# A nanobody against a bacterial plasmid stabilization protein

The target was a bacterial plasmid stabilization system protein: MERVSYHRLARRELNEAAQYYESESPCLGAAFLDEVEHCTQAIANFPEAAPLITETIRRRLLLRFPYALLYTIKSDRVRVLAVMNLKRRPMYWVGRE

The starting binder was a nanobody: QLQLVESGGGLVQAGGSLRLSCTASGFIVSMGWFRQGPGKEREFVASIARIDSSAYYADSVKGRFTISRDNAKNTLYLQMNSLKSEDTAVYYCATSNRLLETPTEPNEYDYWGKGTRVTVSS

Here is the predicted structure of the unmutated complex.
Amino acid sequence: MERVSYHRLARRELNEAAQYYESESPCLGAAFLDEVEHCTQAIANFPEAAPLITETIRRRLLLRFPYALLYTIKSDRVRVLAVMNLKRRPMYWVGRE
Amino acid sequence: QLQLVESGGGLVQAGGSLRLSCTASGFIVSMGWFRQGPGKEREFVASIARIDSSAYYADSVKGRFTISRDNAKNTLYLQMNSLKSEDTAVYYCATSNRLLETPTEPNEYDYWGKGTRVTVSS
Repeated sequence: MERVSYHRLARRELNEAAQYYESESPCLGAAFLDEVEHCTQAIANFPEAAPLITETIRRRLLLRFPYALLYTIKSDRVRVLAVMNLKRRPMYWVGRE
Repeated sequence: QLQLVESGGGLVQAGGSLRLSCTASGFIVSMGWFRQGPGKEREFVASIARIDSSAYYADSVKGRFTISRDNAKNTLYLQMNSLKSEDTAVYYCATSNRLLETPTEPNEYDYWGKGTRVTVSS
């Protein structure tokens, strides 16, 4: 199992999404976070399972929400670069490390 | 609606152990422990976040204290081992509805418990 860390801008994206969903309906933000946590654990356990979308960046889709976790595998950890809203323009996260 | 309930404080001899807990209601993402000793300012002890399992510790407690959480119960724990008289303080549970950038900073936390007293006797 790999250690996982989140890029600062990915943390911001996570917070914005979770707060948005919780403001829409009680417990919906918590449900979003539960799925993000589950996906993060899956990435930690099987970091190479999700498909590459670049030479180094992999994308794991959330099941119930229109979001994906974009991540890279580093020598000592997995690094989540974005919590991407699938309705946004792709590639805004290029350059993150 | 939001409630924070700390427990587990008490009197213990130096070298002993205590386990603090904090149960919260509501939408919680980040949780931490702070403490305030007699005549001192409130200081950071440890924090943990829901998503990436990152734990941060003040240098004074590294290797002796362990923070953990049970997300299903919205409960935060602090296992305190090898206690010293310097650990005597009121321990406060603090929470945030955000994944924090600076979890050592008290101003980042939205809600605070009333505290539980820990006294370490020589």

The site lay mainly on the target's helices and an adjacent strand. Binder Phe27, Ile51 and Leu99 rested against a surface that included target Tyr6, Leu14, Ala18 and Leu33, with charged target residues such as Arg8, Arg11, Asp34 and Glu37 also in contact. Residues are numbered sequentially along each chain, not by an antibody scheme. All structures and changes in binding came from computation, not experiment.

## The contacts along the helices

Changing binder glutamate 101 to arginine left predicted binding level with the starting design. Glutamate had lain against target Arg8; arginine reached Arg11 as well, but brought its positive charge close to Arg8. Added contact and repulsion may have cancelled, and glutamate was kept.

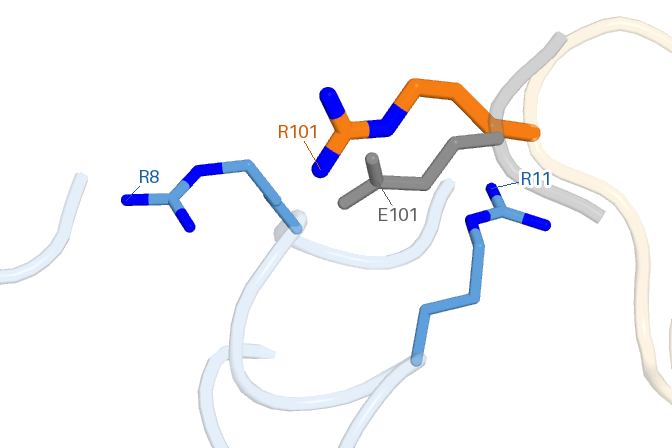
Glutamate 101 to arginine beside target Arg8 and Arg11, with the old side chain gray, the new one orange and target residues blue. Each close-up shows one of several predicted models, with close polar atoms joined by dashes; the text counts only contacts that most of the models share.

Given arginine 98 to asparagine in the binder, the model expected greatly diminished binding. Arginine had rested on target Asn15, whereas the variant could not be placed reliably. A short polar side chain may have lacked the necessary packing surface, and arginine stayed.

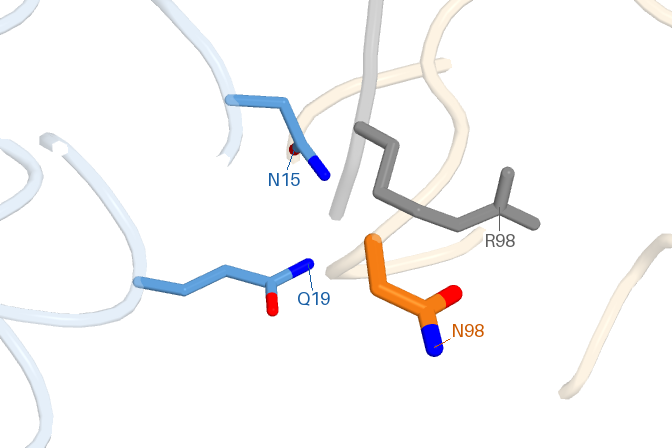
Arginine 98 to asparagine, with target Asn15 and Gln19.

The main point about binder valine 29 to isoleucine was that it left the predicted interaction much as before. Valine only grazed target Leu33, while the larger isoleucine settled against it. The extra nonpolar contact apparently counted for little, and the substitution was not adopted.

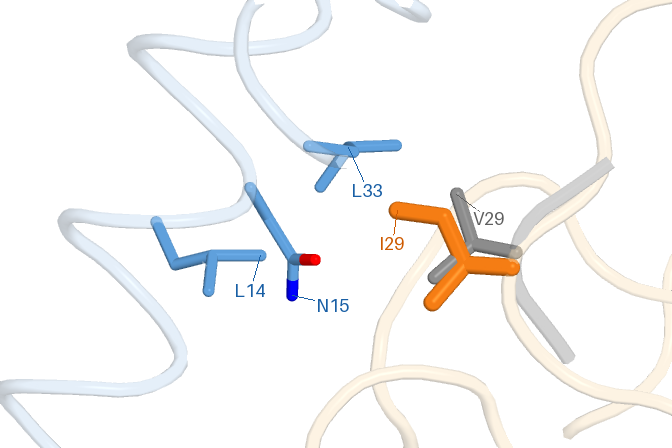
Valine 29 to isoleucine, with target Leu14, Asn15 and Leu33.

Changing binder phenylalanine 27 to serine weakened predicted binding. The ring had covered target Ala18, Glu22, Gly29, Ala30 and Leu33; with serine, no dependable arrangement emerged. Small residues such as glycine and alanine leave room for a broad ring, a space that serine probably could not fill. Phenylalanine remained.

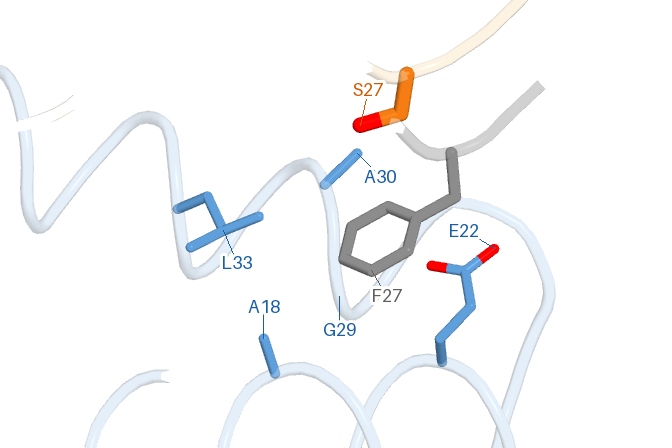
Phenylalanine 27 to serine, with target Ala18, Glu22, Gly29, Ala30 and Leu33.

Once arginine 50 was changed to histidine, the binder was predicted to grip about as tightly as the best design so far. Both side chains lay against target Leu33, and a hydrogen bond replaced the salt bridge to Asp34. A full positive charge therefore seemed dispensable, although arginine was retained.

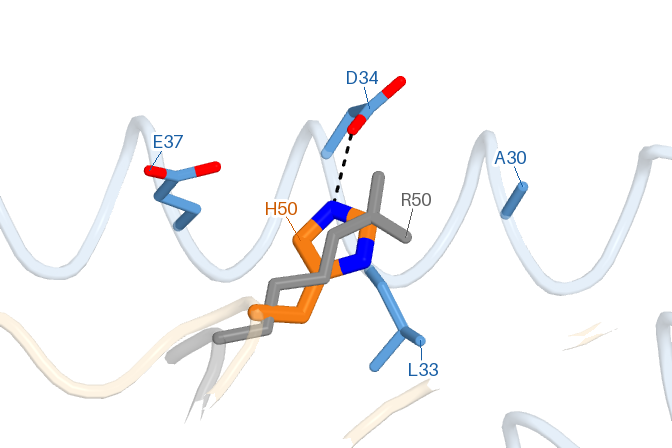
Arginine 50 to histidine, with target Ala30, Leu33, Asp34 and Glu37.

## The surface around target Tyr6 and Leu14

According to the model, binder leucine 99 to tryptophan probably enhanced recognition. Tryptophan preserved the contacts with target Arg11 and Leu14 and the backbone hydrogen bond to Asn15, and its larger ring system also reached Tyr6. Elsewhere, binder Phe27 gained contact with target Gln19. Broader packing plausibly explained the gain, and this variant became the best design so far.

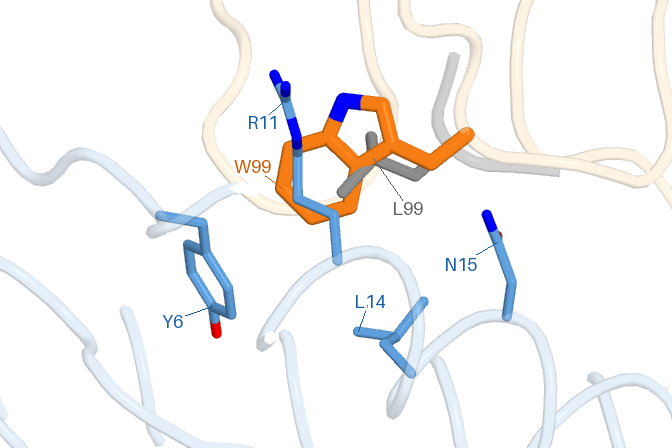
Leucine 99 to tryptophan, with target Tyr6, Arg11, Leu14 and Asn15.

Isoleucine 51 to arginine on the binder brought predicted binding down from that new level. Isoleucine had fitted against target Tyr6, Leu14, Val36 and Glu37; arginine engaged only Glu37, forming a salt bridge. Binder Arg50 and Asn71 meanwhile lost their polar bonds to that glutamate. The new ion pair apparently did not repay these losses, so isoleucine stayed.

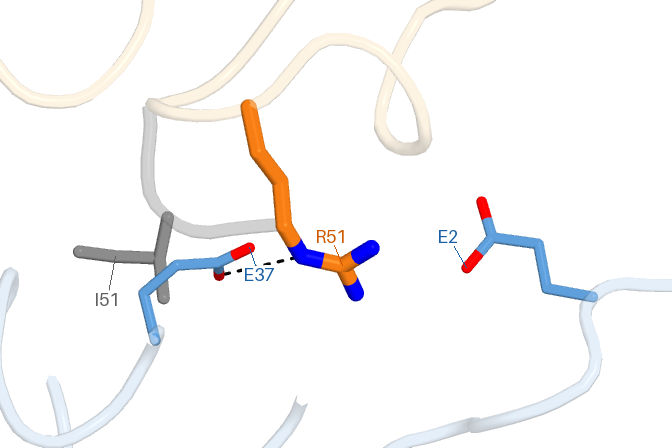
Isoleucine 51 to arginine, with the old binder laid onto the new pose beside target Glu2 and Glu37.

With binder tryptophan 99 changed to phenylalanine, the model expected diminished binding. The smaller ring met the same target residues, Tyr6, Arg11 and Leu14, and the backbone bond to Asn15 survived. Binder Leu100 gained a backbone hydrogen bond to target Arg11, while binder Phe27 lost target Gln19. These contacts did not clearly explain the decline, though tryptophan, which was kept, may have covered the patch more fully.

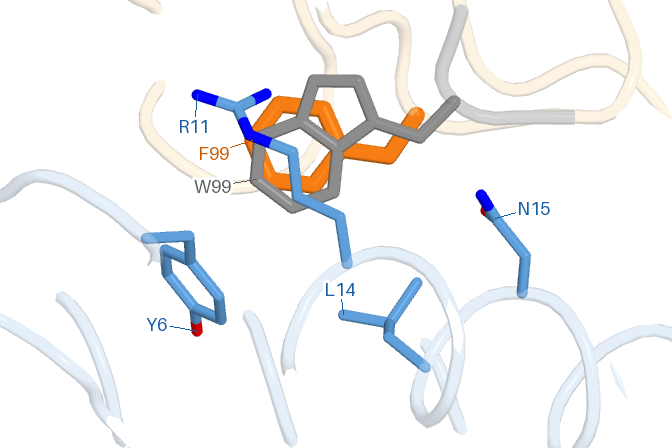
Tryptophan 99 to phenylalanine, with target Tyr6, Arg11, Leu14 and Asn15.

## The rim and its surroundings

The finding for binder glutamate 101 to glutamine was that it left the modelled interaction essentially alone. The neutral amide still lay against target Arg8 and added hydrogen bonds to that residue's backbone and to Arg11. These may have compensated for the lost negative charge, but glutamate was carried forward.

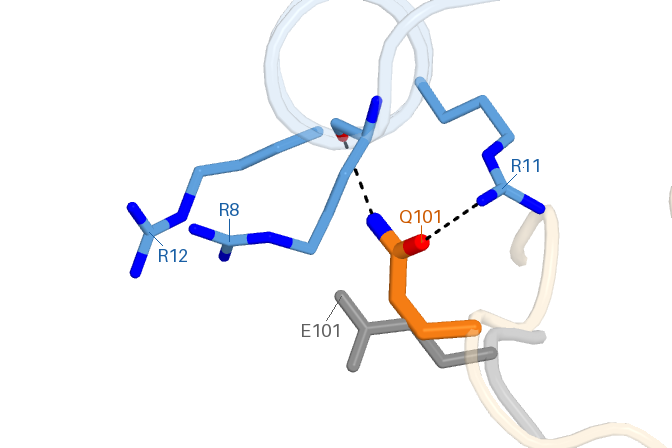
Glutamate 101 to glutamine, with target Arg8, Arg11 and Arg12.

Changing binder tyrosine 109 to phenylalanine improved predicted binding. Neither ring made lasting contact with the target, although binder Asp52 gained contact with target Ser5. Removing the hydroxyl may have acted indirectly through loop shape, but the contacts established no mechanism. This variant, which also carried Trp99, became the best design so far.

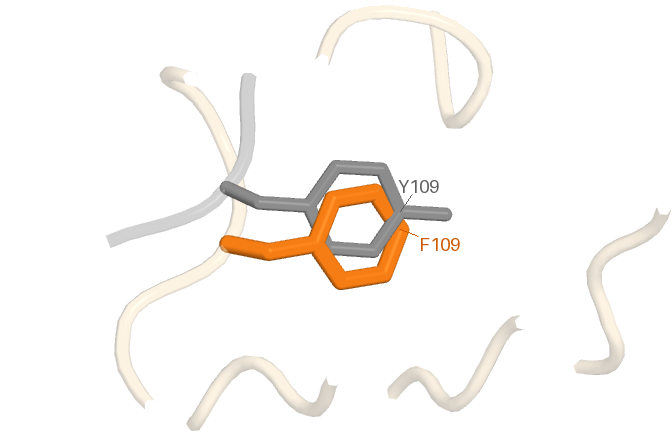
Tyrosine 109 to phenylalanine, with no target residue near enough to be drawn.

## The helical face from Glu37 to Gln19

Once isoleucine 51 was changed to valine, the binder was expected to hold more loosely than the best design so far. Valine still touched target Tyr6, Leu14 and Glu37 but no longer reached Val36, and binder Arg98 lost target Asn15. New hydrogen bonds from binder Ser53 to the backbone of target Val4 did not make up the difference. Reach seemed to matter alongside nonpolar character, and isoleucine remained.

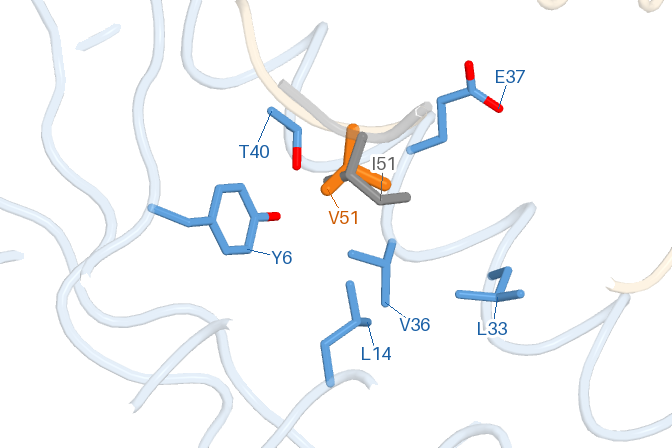
Isoleucine 51 to valine, with target Tyr6, Leu14, Leu33, Val36, Glu37 and Thr40.

By the model's account, binder asparagine 97 to lysine probably impaired recognition severely. Asparagine had hydrogen-bonded to target Gln19 through both backbone and side chain, whereas lysine scarcely met it. Binder Phe27, Val29 and Asn71 also lost packing contacts, suggesting that the compact amide helped to seat the wider interface. Asparagine was kept.

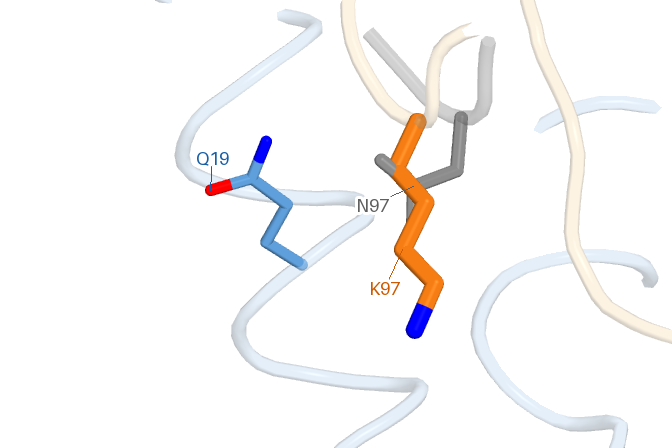
Asparagine 97 to lysine, with target Gln19.

Arginine 98 to leucine on the binder left predicted binding flat, and was not adopted. Leucine maintained the contact with target Asn15 and added Gln19. Set beside the asparagine variant, this suggested that the position depended more on aliphatic surface than on charge.

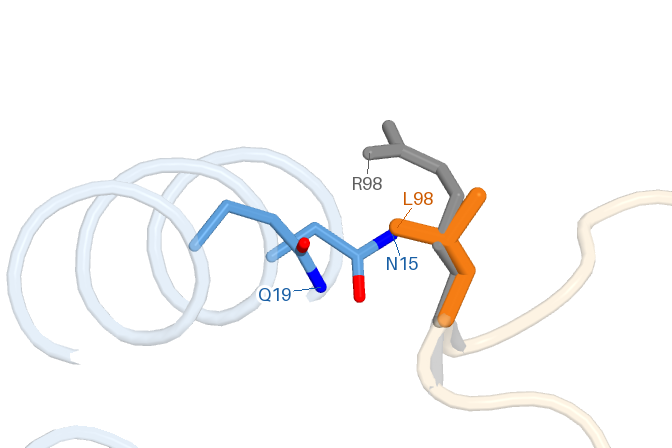
Arginine 98 to leucine, with target Asn15 and Gln19.

## The strand and the patch beside it

Given binder aspartate 52 to valine, the model expected reduced binding. Aspartate had lain against target Ser5 and Tyr6 and hydrogen-bonded to the Tyr6 backbone. Valine, whose side chain cannot accept a hydrogen bond, kept only the packing against Tyr6. Losses elsewhere included the salt bridge from binder Arg50 to target Glu37, and the variant was set aside.

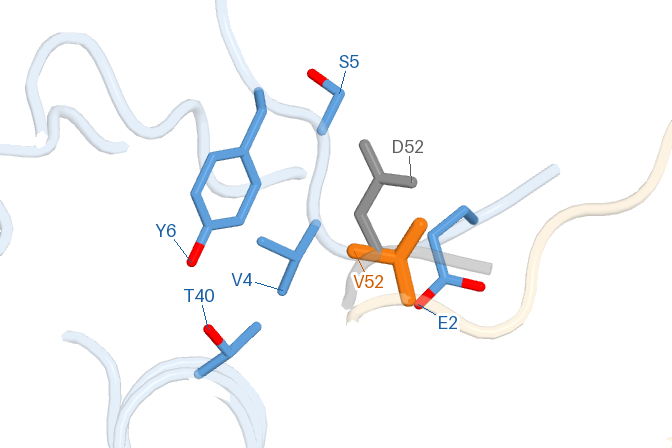
Aspartate 52 to valine, with target Glu2, Val4, Ser5, Tyr6 and Thr40.

The essential result for binder aspartate 52 to glycine was that it greatly weakened the predicted interaction. Glycine gave up target Ser5 and Tyr6 for a backbone hydrogen bond to Glu37, and binder Arg50 again lost its bridge to that glutamate. New contacts made by binder Ile51 and Ser54 did not compensate. Added flexibility may have compounded the loss of the strand anchor, and aspartate stayed.

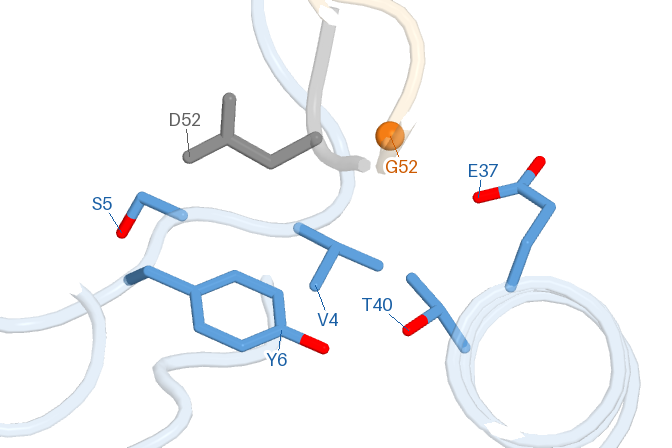
Aspartate 52 to glycine, with target Val4, Ser5, Tyr6, Glu37 and Thr40.

Changing binder tryptophan 99 to histidine sharply weakened predicted binding. Tryptophan had spanned target Tyr6, Arg11 and Leu14, but the variant yielded no trustworthy placement for comparison. A smaller, more polar ring probably suited this patch poorly, and tryptophan was retained.

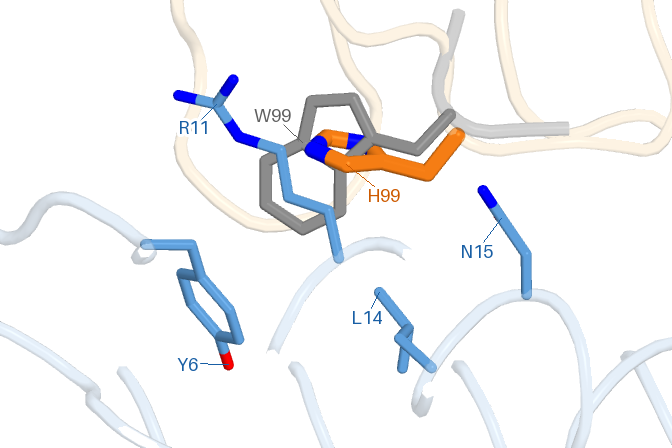
Tryptophan 99 to histidine, with target Tyr6, Arg11, Leu14 and Asn15.

## The interface as a whole

The best design overall combined leucine 99 to tryptophan with tyrosine 109 to phenylalanine: QLQLVESGGGLVQAGGSLRLSCTASGFIVSMGWFRQGPGKEREFVASIARIDSSAYYADSVKGRFTISRDNAKNTLYLQMNSLKSEDTAVYYCATSNRWLETPTEPNEFDYWGKGTRVTVSS

It was predicted to bind far better than the starting design, with moderate confidence in the modelled interface.

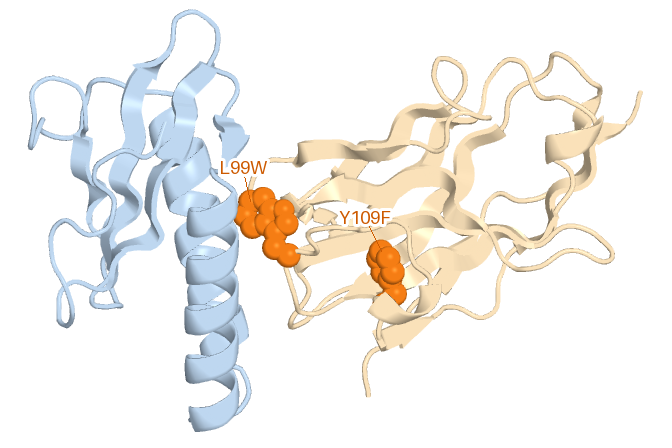
The final complex, with the target pale blue, the binder pale orange and the side chains that differ from the start as orange spheres.

The predictions favored a binder that covered the target's nonpolar surface generously: tryptophan at 99 and isoleucine at 51 around target Tyr6 and Leu14, phenylalanine at 27 over target Ala18 and Gly29, and aliphatic bulk at 98. They also favored short polar anchors, with binder Asp52 bonded to the target's Tyr6 backbone and binder Asn97 to target Gln19. Phenylalanine was preferred to tyrosine at binder position 109, apparently indirectly, while positions 29, 50 and 101 tolerated the substitutions tried without gain. The predictions argued against smaller side chains at 27, 51 or 99, a short polar one at 98, trading the packing at 51 for a salt bridge, and giving up either polar anchor.